The surface this binder covers on its target, a RuvC-like resolvase from Microbacterium, has two contrasting parts: an exposed chain edge lined with small greasy side chains, and a helix carrying positive charge. The binder is a nanobody. Everything said here about structure or binding comes out of a computer model; nothing was measured at the bench.

Target (possibly one domain of the protein): MTILLSLDPGGTTGYSVWHYGVVTPLNLIEHGQIPGGLDGFVSWARGFQTRQHIDEIVAEDFVDDGRTVSPDVTPLLIKGAVIDRWSDSDVQITWQLNTYKAHADDILLKRVGFWFVGQEHARDSARHAIAYLKVRDHRPTMKRIWPPKPRTRTAAA
Starting binder: QVQLQESGGGLVQAGGSLRLSCTASGRLSDDYAMGWFRQAPGKDREFVAAIAASSDETDNAGSVKGRFTISRDNAKNTVYLQMNSLKPEDTAVYYCAAYDLEVPGPYTWSYYWGQGTQVTVSS

Predicted structure:
Amino acid sequence: MTILLSLDPGGTTGYSVWHYGVVTPLNLIEHGQIPGGLDGFVSWARGFQTRQHIDEIVAEDFVDDGRTVSPDVTPLLIKGAVIDRWSDSDVQITWQLNTYKAHADDILLKRVGFWFVGQEHARDSARHAIAYLKVRDHRPTMKRIWPPKPRTRTAAA
Amino acid sequence: QVQLQESGGGLVQAGGSLRLSCTASGRLSDDYAMGWFRQAPGKDREFVAAIAASSDETDNAGSVKGRFTISRDNAKNTVYLQMNSLKPEDTAVYYCAAYDLEVPGPYTWSYYWGQGTQVTVSS
Repeated sequence: MTILLSLDPGGTTGYSVWHYGVVTPLNLIEHGQIPGGLDGFVSWARGFQTRQHIDEIVAEDFVDDGRTVSPDVTPLLIKGAVIDRWSDSDVQITWQLNTYKAHADDILLKRVGFWFVGQEHARDSARHAIAYLKVRDHRPTMKRIWPPKPRTRTAAA
Repeated sequence: QVQLQESGGGLVQAGGSLRLSCTASGRLSDDYAMGWFRQAPGKDREFVAAIAASSDETDNAGSVKGRFTISRDNAKNTVYLQMNSLKPEDTAVYYCAAYDLEVPGPYTWSYYWGQGTQVTVSS
């Protein structure tokens, strides 16, 4: 069984913690939001690491496309903190573009029970977790989130 | 409407063994999984192990890897958790859980749960 931490870094960082496995679909353990930018994240991560084992991290990557004169670099600073804390460990870290969130829209999140009221950043971390498993073709999660449409079940036998 | 019945809990000394059983009744598809969670006093419920209905594929929590083995008997709709080398920290209520991957519902992410069976490991 795999424990996945998903992150949406920013001035308020969204996070969610999941388990999944060979036969176990993506299932939520915990979610929340971390105010205070880099300082808030570092303080939270210190406490989190003492209470929750993880095997994998998926996080939104920082991209500077050159269109903003003074871009908010808080997500880049948090990326550095994630690398510093976990890169010298067994934890596998994966970075995803913000466009990966398109795999899991609002209708999907509401349908599968991952609509966190009042926590848009935690919801975005859930979108990244779903996209992460979709790209990896994790069959239990794919069947659970996108079940095949019903047809005559006796004919399917 | 799946009903799960656990059995096999009890008191055992550290280093000992127990086997838990869980029998499912009601309607399950061919594409489901069954497994075990546990809840120690003052802690959140945690995953222990799961097995697919249609394959020998299993999932195990890291804390029980190499000590606990999940198995099934499809003729009896029963899963077993063989718990070896038991430690005091394994003391918990053990819950059988099931989920059906083919049956859509309003809470498609929900588990079905048993009533729980107490396991107590004395030192």

Residues are numbered sequentially along each chain, not by an antibody scheme. In the starting model, CDR2 works along the target's edge. The binder's D59 reaches the backbone of the target's V22, V23 and T24 with its side chain, and also bonds to T24 itself, while A52 and E57 lie against V23 and V22. Framework residue F47 covers M1 and H19. In CDR3, Y99 bonds through its side chain to the backbone of V23 and rests on P25, which L101 also meets. W109 sits over N27, and the backbone of T108 bonds to R144. From CDR1, D31 forms a salt bridge with K143. This design is the first incumbent.

Step 1. Gain, loss or no change from Y107L plus W109R, both in CDR3?

Prediction: Gain. Y107 has only a slight contact with the target's R144, whereas L107 lies against V112, F114 and R144 and pairs backbone to backbone with V112. W109 gives up N27, and R109 finds no steady partner. Elsewhere, the backbone of V103 now bonds to R144, and Y111 bonds to N27. A plausible reason is that leucine's greasy side chain suits V112 and F114, though the two mutations are not tested apart. Both carry forward in the new incumbent.

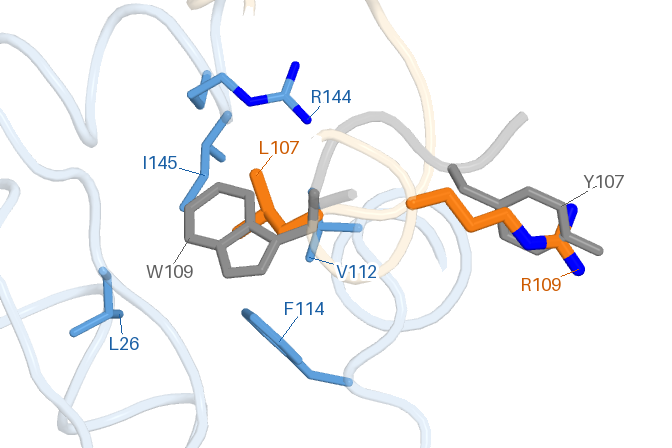
Y107L and W109R, with the old side chains gray, the new ones orange and target residues L26, V112, F114, R144 and I145 blue. Throughout, dashed lines are the polar contacts of just the one model drawn; some don't hold up in repeat predictions, and the text doesn't count them.

Step 2. If the incumbent took on Y99L, V103A, L107F and S110A, all in CDR3, would it lose grip on the target?

Prediction: Yes, its grip would loosen greatly. In the incumbent, Y99 bonds to the backbone of V23 and rests on P25, the backbone of V103 bonds to R144, L107 covers V112, F114 and R144, and S110 bonds to R144. The model finds no reliable pose for the variant, so there are no new contacts to compare. One likely contributor is Y99L, since leucine has no polar group to replace tyrosine's bond to V23. The four mutations cannot be separated, and the incumbent stays.

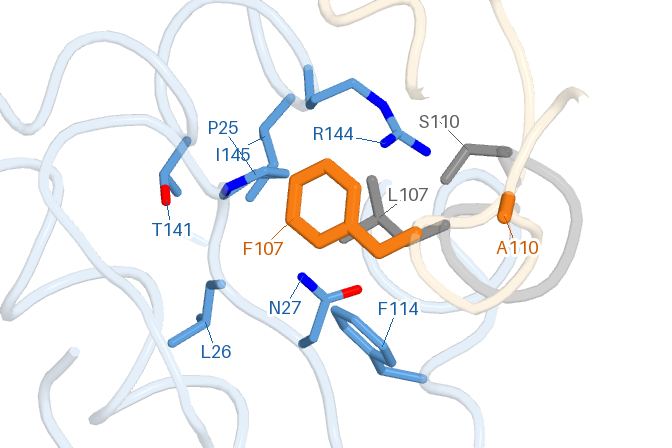
L107F and S110A, with target residues P25, L26, N27, F114, T141, R144 and I145.

Step 3. What's the likely effect of P104D together with P106Y, two changes in CDR3?

Prediction: Likely a large loss in binding. Both prolines have only light contacts: P104 with R144, and P106 with R111, V112, G113 and R144. The variant has no dependable pose. Tyrosine is much bulkier than proline and may crowd position 106, but that is a guess. An acidic residue near R144 might even have been expected to help, so the contacts do not really explain the result. The incumbent is unchanged.

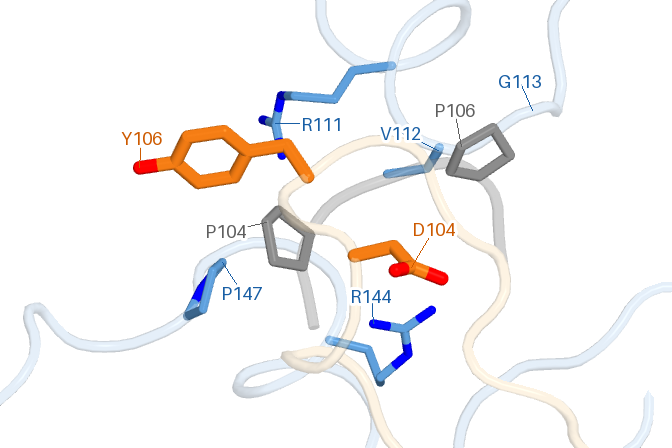
P106Y and P104D, with target residues R111, V112, G113, R144 and P147.

Step 4. I was wondering whether you might tell me if the A52S change, in CDR2, makes this binder a weaker binder of the target.

Prediction: Yes, a much weaker binder. A52 rests against the target's V23, and with serine there the model no longer commits to a pose. Serine's polar group is probably a poorer neighbor for a greasy valine. This mutation stands alone, so the predicted loss belongs to it, yet one small contact seems too little to account for so large a drop. A52 stays.

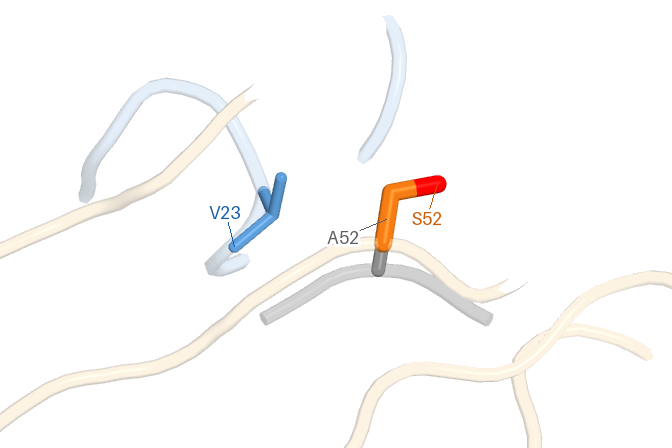
A52S, with target residue V23.

Step 5. I'm sorry to bother you, but could you say whether P104T, G105L, L107T and Y111W, made together in CDR3, are a favorable change for binding the target?

Prediction: No, strongly unfavorable. Before the change, P104 and G105 make only glancing contacts around R144, with G105 also near R111 and V112. L107 covers V112, F114 and R144 and pairs with the backbone of V112, and Y111 bonds to N27. None of this can be traced in the variant, which lacks a trustworthy pose. L107T may contribute, because threonine is smaller and more polar than leucine and so offers less to V112 and F114. No single mutation can be blamed, and the incumbent holds.

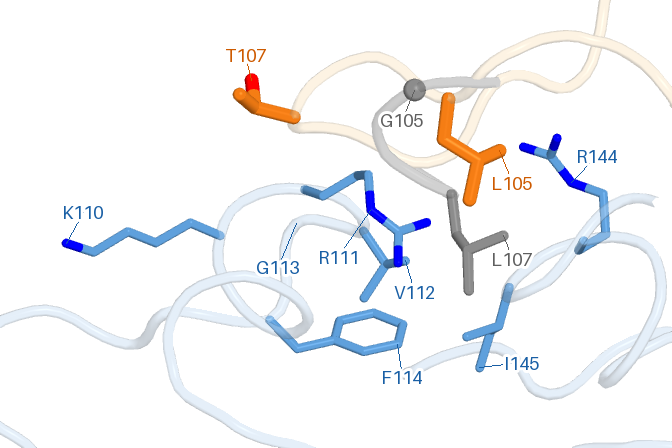
L107T and G105L, with target residues K110, R111, V112, G113, F114, R144 and I145.

Step 6. In what direction, if any, would P106Y, L107F, S110A and Y111G, again all in CDR3, move binding to the target?

Prediction: Downward, and a long way. The incumbent has P106 lightly against R111, V112, G113 and R144, L107 on its greasy patch, S110 bonded to R144 and Y111 bonded to N27. The model cannot place the variant with any assurance. Y111G probably hurts, as glycine has no side chain with which to make a polar contact. The other three changes could matter as much. None is kept.

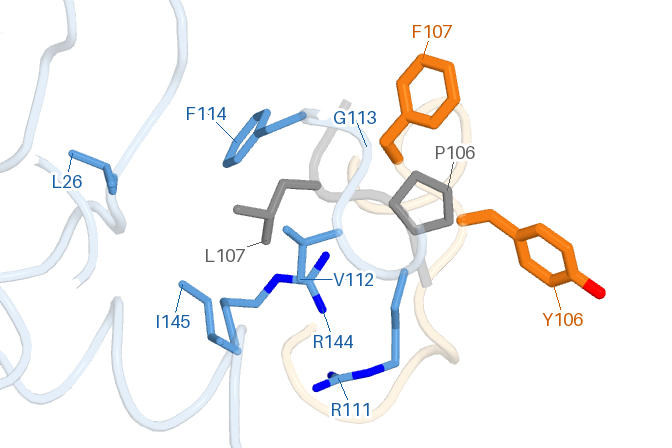
L107F and P106Y, with target residues L26, R111, V112, G113, F114, R144 and I145.

Step 7. Gain, loss or no change from L107S plus Y111F in CDR3?

Prediction: Loss, and a large one. L107 gives the incumbent its contact with V112, F114 and R144 and its backbone pairing with V112, while Y111 bonds to N27. The variant's pose is too uncertain to read. Serine is small and polar where leucine is large and greasy, which likely suits V112 and F114 less well. Y111F comes along with it, so the blame remains shared. The incumbent stays.

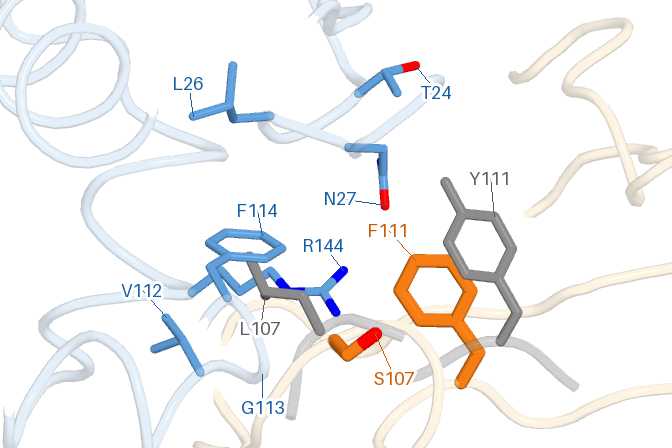
L107S and Y111F, with target residues T24, L26, N27, V112, G113, F114 and R144.

Step 8. If the Y99W and G105P variant were made, with both changes in CDR3, would it lose grip on the target?

Prediction: Yes, its grip would loosen greatly. Y99 bonds to the backbone of V23 and rests on P25; G105 only grazes R111, V112 and R144. No pose emerges that can be relied on. Tryptophan keeps an aromatic ring but is bulkier and lacks tyrosine's hydroxyl, so it may not replace the bond to V23. G105P could be equally at fault. Neither mutation carries forward.

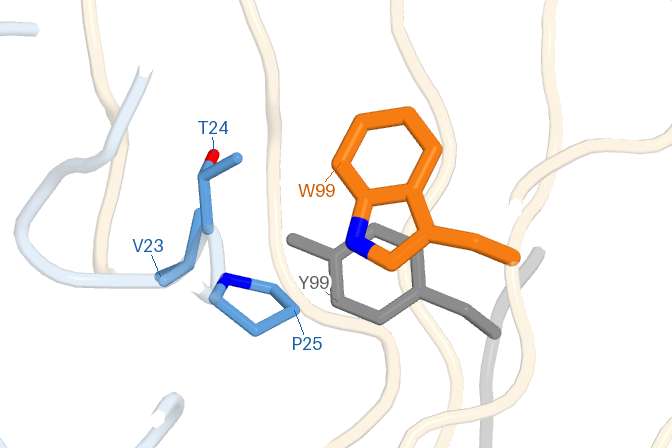
Y99W, with target residues V23, T24 and P25.

Step 9. What's the likely effect of A33I in CDR1 combined with P106L, S110W and Y111D in CDR3?

Prediction: Likely a gain in binding. I33 settles against V23, where A33 had only a light touch. L106 covers V112, and its backbone bonds to R144. W110 gives up S110's bond to R144 for slight contacts with T24, P25 and R144. D111 trades Y111's bond to N27 for a salt bridge with R144. Around them, Y99 reaches R144, P104 meets P147, and G105 pairs backbone to backbone with R144. D31 loses K143, and A52 loses its firm contact with V23. The opposite charges of D111 and R144 offer one likely reason, but the four mutations arrive together. All four join the new incumbent.

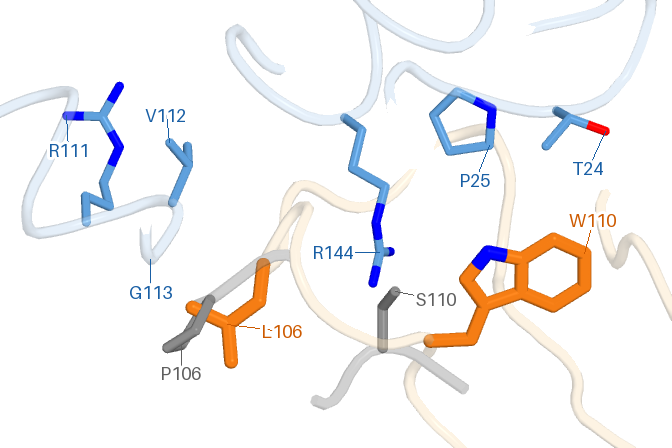
P106L and S110W, with target residues T24, P25, R111, V112, G113 and R144.

Step 10. I was wondering whether you might tell me if the L107F and D111W changes in CDR3 make this binder a weaker binder of the target.

Prediction: Yes, a much weaker binder. F107 still covers V112 and R144, and its backbone bonds to R144, but it loses F114, I145 and the backbone pairing with V112. W111 has no steady contact in place of D111's salt bridge with R144; tryptophan carries no charge, which probably matters here. Y99's bond to V23 and the backbone bonds from G105 and R109 to R144 also vanish. D31 regains K143 and A52 regains V23, evidently without making up the difference. The incumbent keeps L107 and D111.

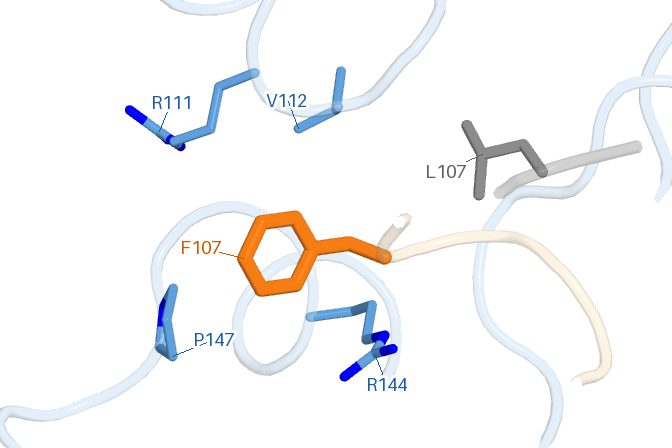
L107F, with target residues R111, V112, R144 and P147.

Step 11. I'm sorry to bother you, but could you say whether G105L, in CDR3, is a favorable change for binding the target?

Prediction: No, unfavorable. G105 pairs backbone to backbone with R144, while L105 holds nothing steadily. The damage spreads: Y99 loses its bond to V23, L106 leaves V112, and L107 loses its backbone pairing there. D31 and A52 recover K143 and V23. Since this is the only mutation, the predicted loss is its own, perhaps because leucine's added bulk disturbs the loop. G105 stays.

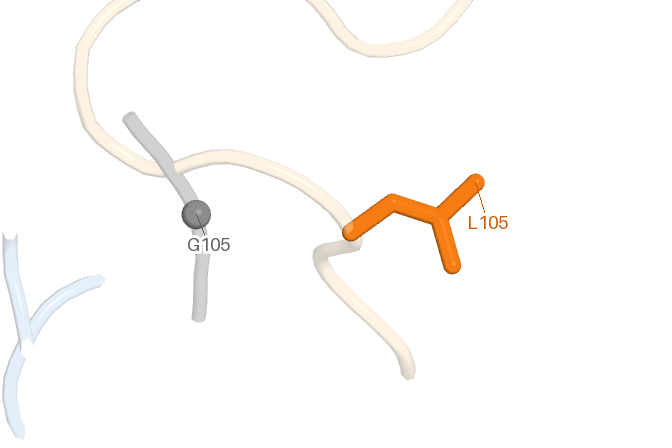
G105L, with no target residue close enough to be drawn.

Step 12. In what direction, if any, would G105L with L107S, both in CDR3, move binding to the target?

Prediction: Downward. L105 now rests on R144 but lacks G105's backbone pairing. S107 keeps one backbone bond, to R144, and loses the pairing with V112 along with the contacts to V112, F114 and I145. L106 shifts from V112 to R111 and drops its backbone bond to R144. T108 leaves G113, though its side chain bonds to the backbone of L26, and D31 regains K143. Small, polar serine probably cannot fill leucine's greasy role, but G105L shares the responsibility. The incumbent is unchanged.

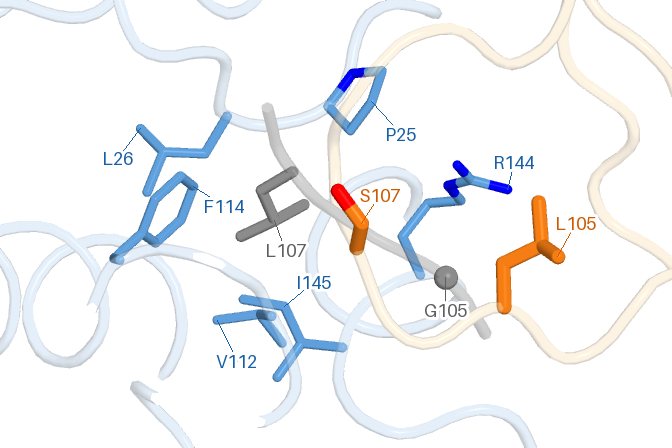
L107S and G105L, with target residues P25, L26, V112, F114, R144 and I145.

Step 13. Gain, loss or no change from I51Y plus A52F in CDR2?

Prediction: Loss, and a large one. I51 and A52 each have only a faint contact with V23 in the incumbent, and the variant yields no credible pose. Two large aromatic rings may be too bulky for this spot, though the faint contacts cannot confirm it, nor show which ring matters more. Both original residues remain.

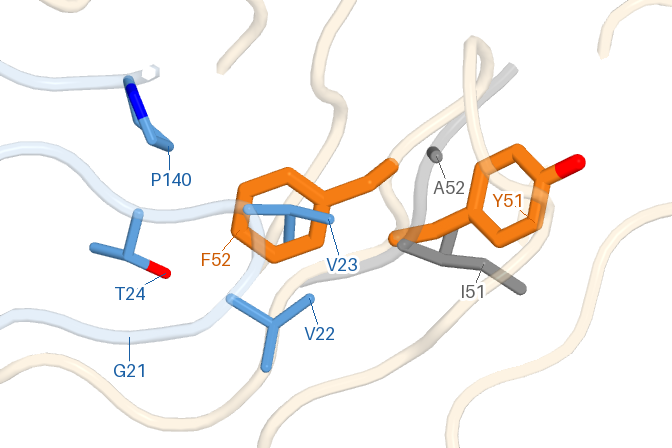
A52F and I51Y, with target residues G21, V22, V23, T24 and P140.

Step 14. If the I33P and L106K variant were made, changing CDR1 and CDR3, would it lose grip on the target?

Prediction: No, its grip stays about the same. P33 gives up I33's contact with V23, but A52 takes up V23 again. K106 keeps both of L106's contacts, against V112 and by backbone to R144; lysine's long carbon chain can plausibly cover V112 as leucine does. L107 also gains L26 and a backbone pairing with L28. These gains may offset the loss at position 33. With no clear advantage, the variant is set aside, and I33 and L106 stay.

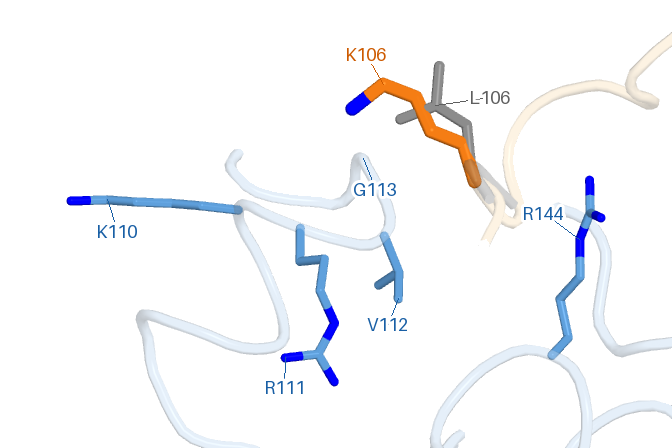
L106K, with target residues K110, R111, V112, G113 and R144.

Step 15. What's the likely effect of D59T in CDR2 with D100W, L106T and R109D in CDR3?

Prediction: Likely a large loss in binding. D59 touches M1, G21, V22 and V23, and its side chain bonds to the backbone of V22, V23 and T24 and to T24 itself. D100 has a slight contact with R144, L106 covers V112, and the backbones of L106 and R109 bond to R144. The variant has no pose worth reading. Uncharged threonine may hold D59's polar network less well, but three other mutations confuse the picture. The incumbent stands.

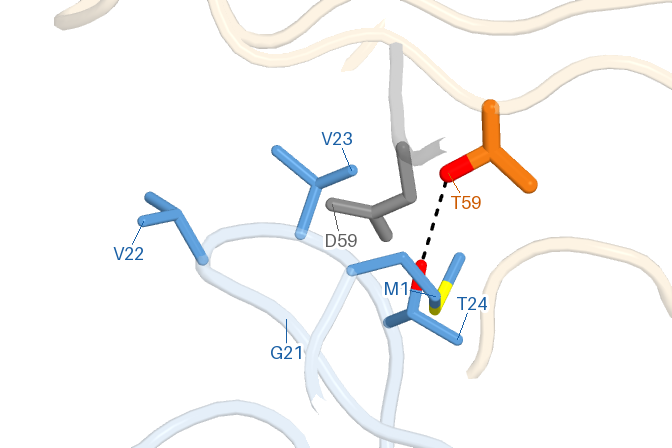
D59T, with target residues M1, G21, V22, V23 and T24.

Step 16. I was wondering whether you might tell me if the V103L change, in CDR3, makes this binder a weaker binder of the target.

Prediction: Not weaker; much stronger, in fact. V103 has a slight contact with R144, and L103 spreads similarly light contacts over K143, R144 and R151. Larger shifts occur elsewhere: D31 regains its salt bridge with K143, A52 returns to V23, and L107 reaches L26, while L107 and T108 both leave F114. The mutation is alone, so the predicted gain is its own, but its direct contacts are too slight to explain the size. L103 carries forward.

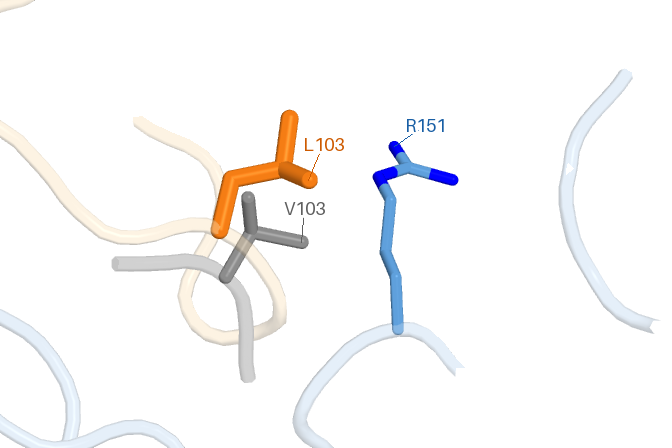
V103L, with target residue R151.

The variant from step 16 is the best design overall, predicted to bind far better than the starting binder. It differs by A33I, V103L, P106L, Y107L, W109R, S110W and Y111D.

Final binder: QVQLQESGGGLVQAGGSLRLSCTASGRLSDDYIMGWFRQAPGKDREFVAAIAASSDETDNAGSVKGRFTISRDNAKNTVYLQMNSLKPEDTAVYYCAAYDLELPGLLTRWDYWGQGTQVTVSS

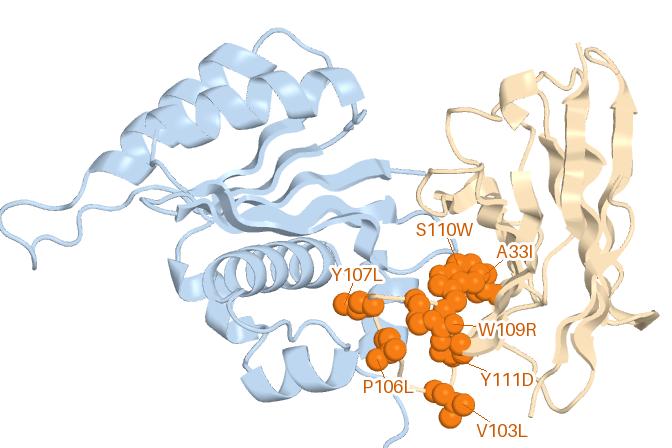
The whole final complex, with the target pale blue, the binder pale orange and the side chains that differ from the start shown as orange spheres.

What does this target want from a binder? Along its V22 to T24 edge, the predictions favor an acidic D59 and a small, greasy A52. Serine at 52 is predicted to be harmful on its own; phenylalanine there and threonine at 59 appear only in losing groups. Y99 supplies both a polar group for V23 and a ring for P25, and its leucine and tryptophan replacements also fail only in company.

Against V112 and its greasy neighbors, the predictions favor leucine at 107. Phenylalanine, serine and threonine all do worse there, though never alone. Position 106 seems to want a long side chain with a greasy stretch: leucine serves, and lysine looks equivalent when paired with I33P. Leucine at 103 is the clearest single gain, even though its contacts leave the reason open.

Facing the positive charges of R144 and K143, acidic D111 and D31 look well matched, although D111 arrives in a group and D31 is never varied. G105 is best left as glycine, since leucine there is predicted to cost binding by itself. The things to avoid, then, are bulk at 105, a polar swap at 52, and small polar side chains at 107.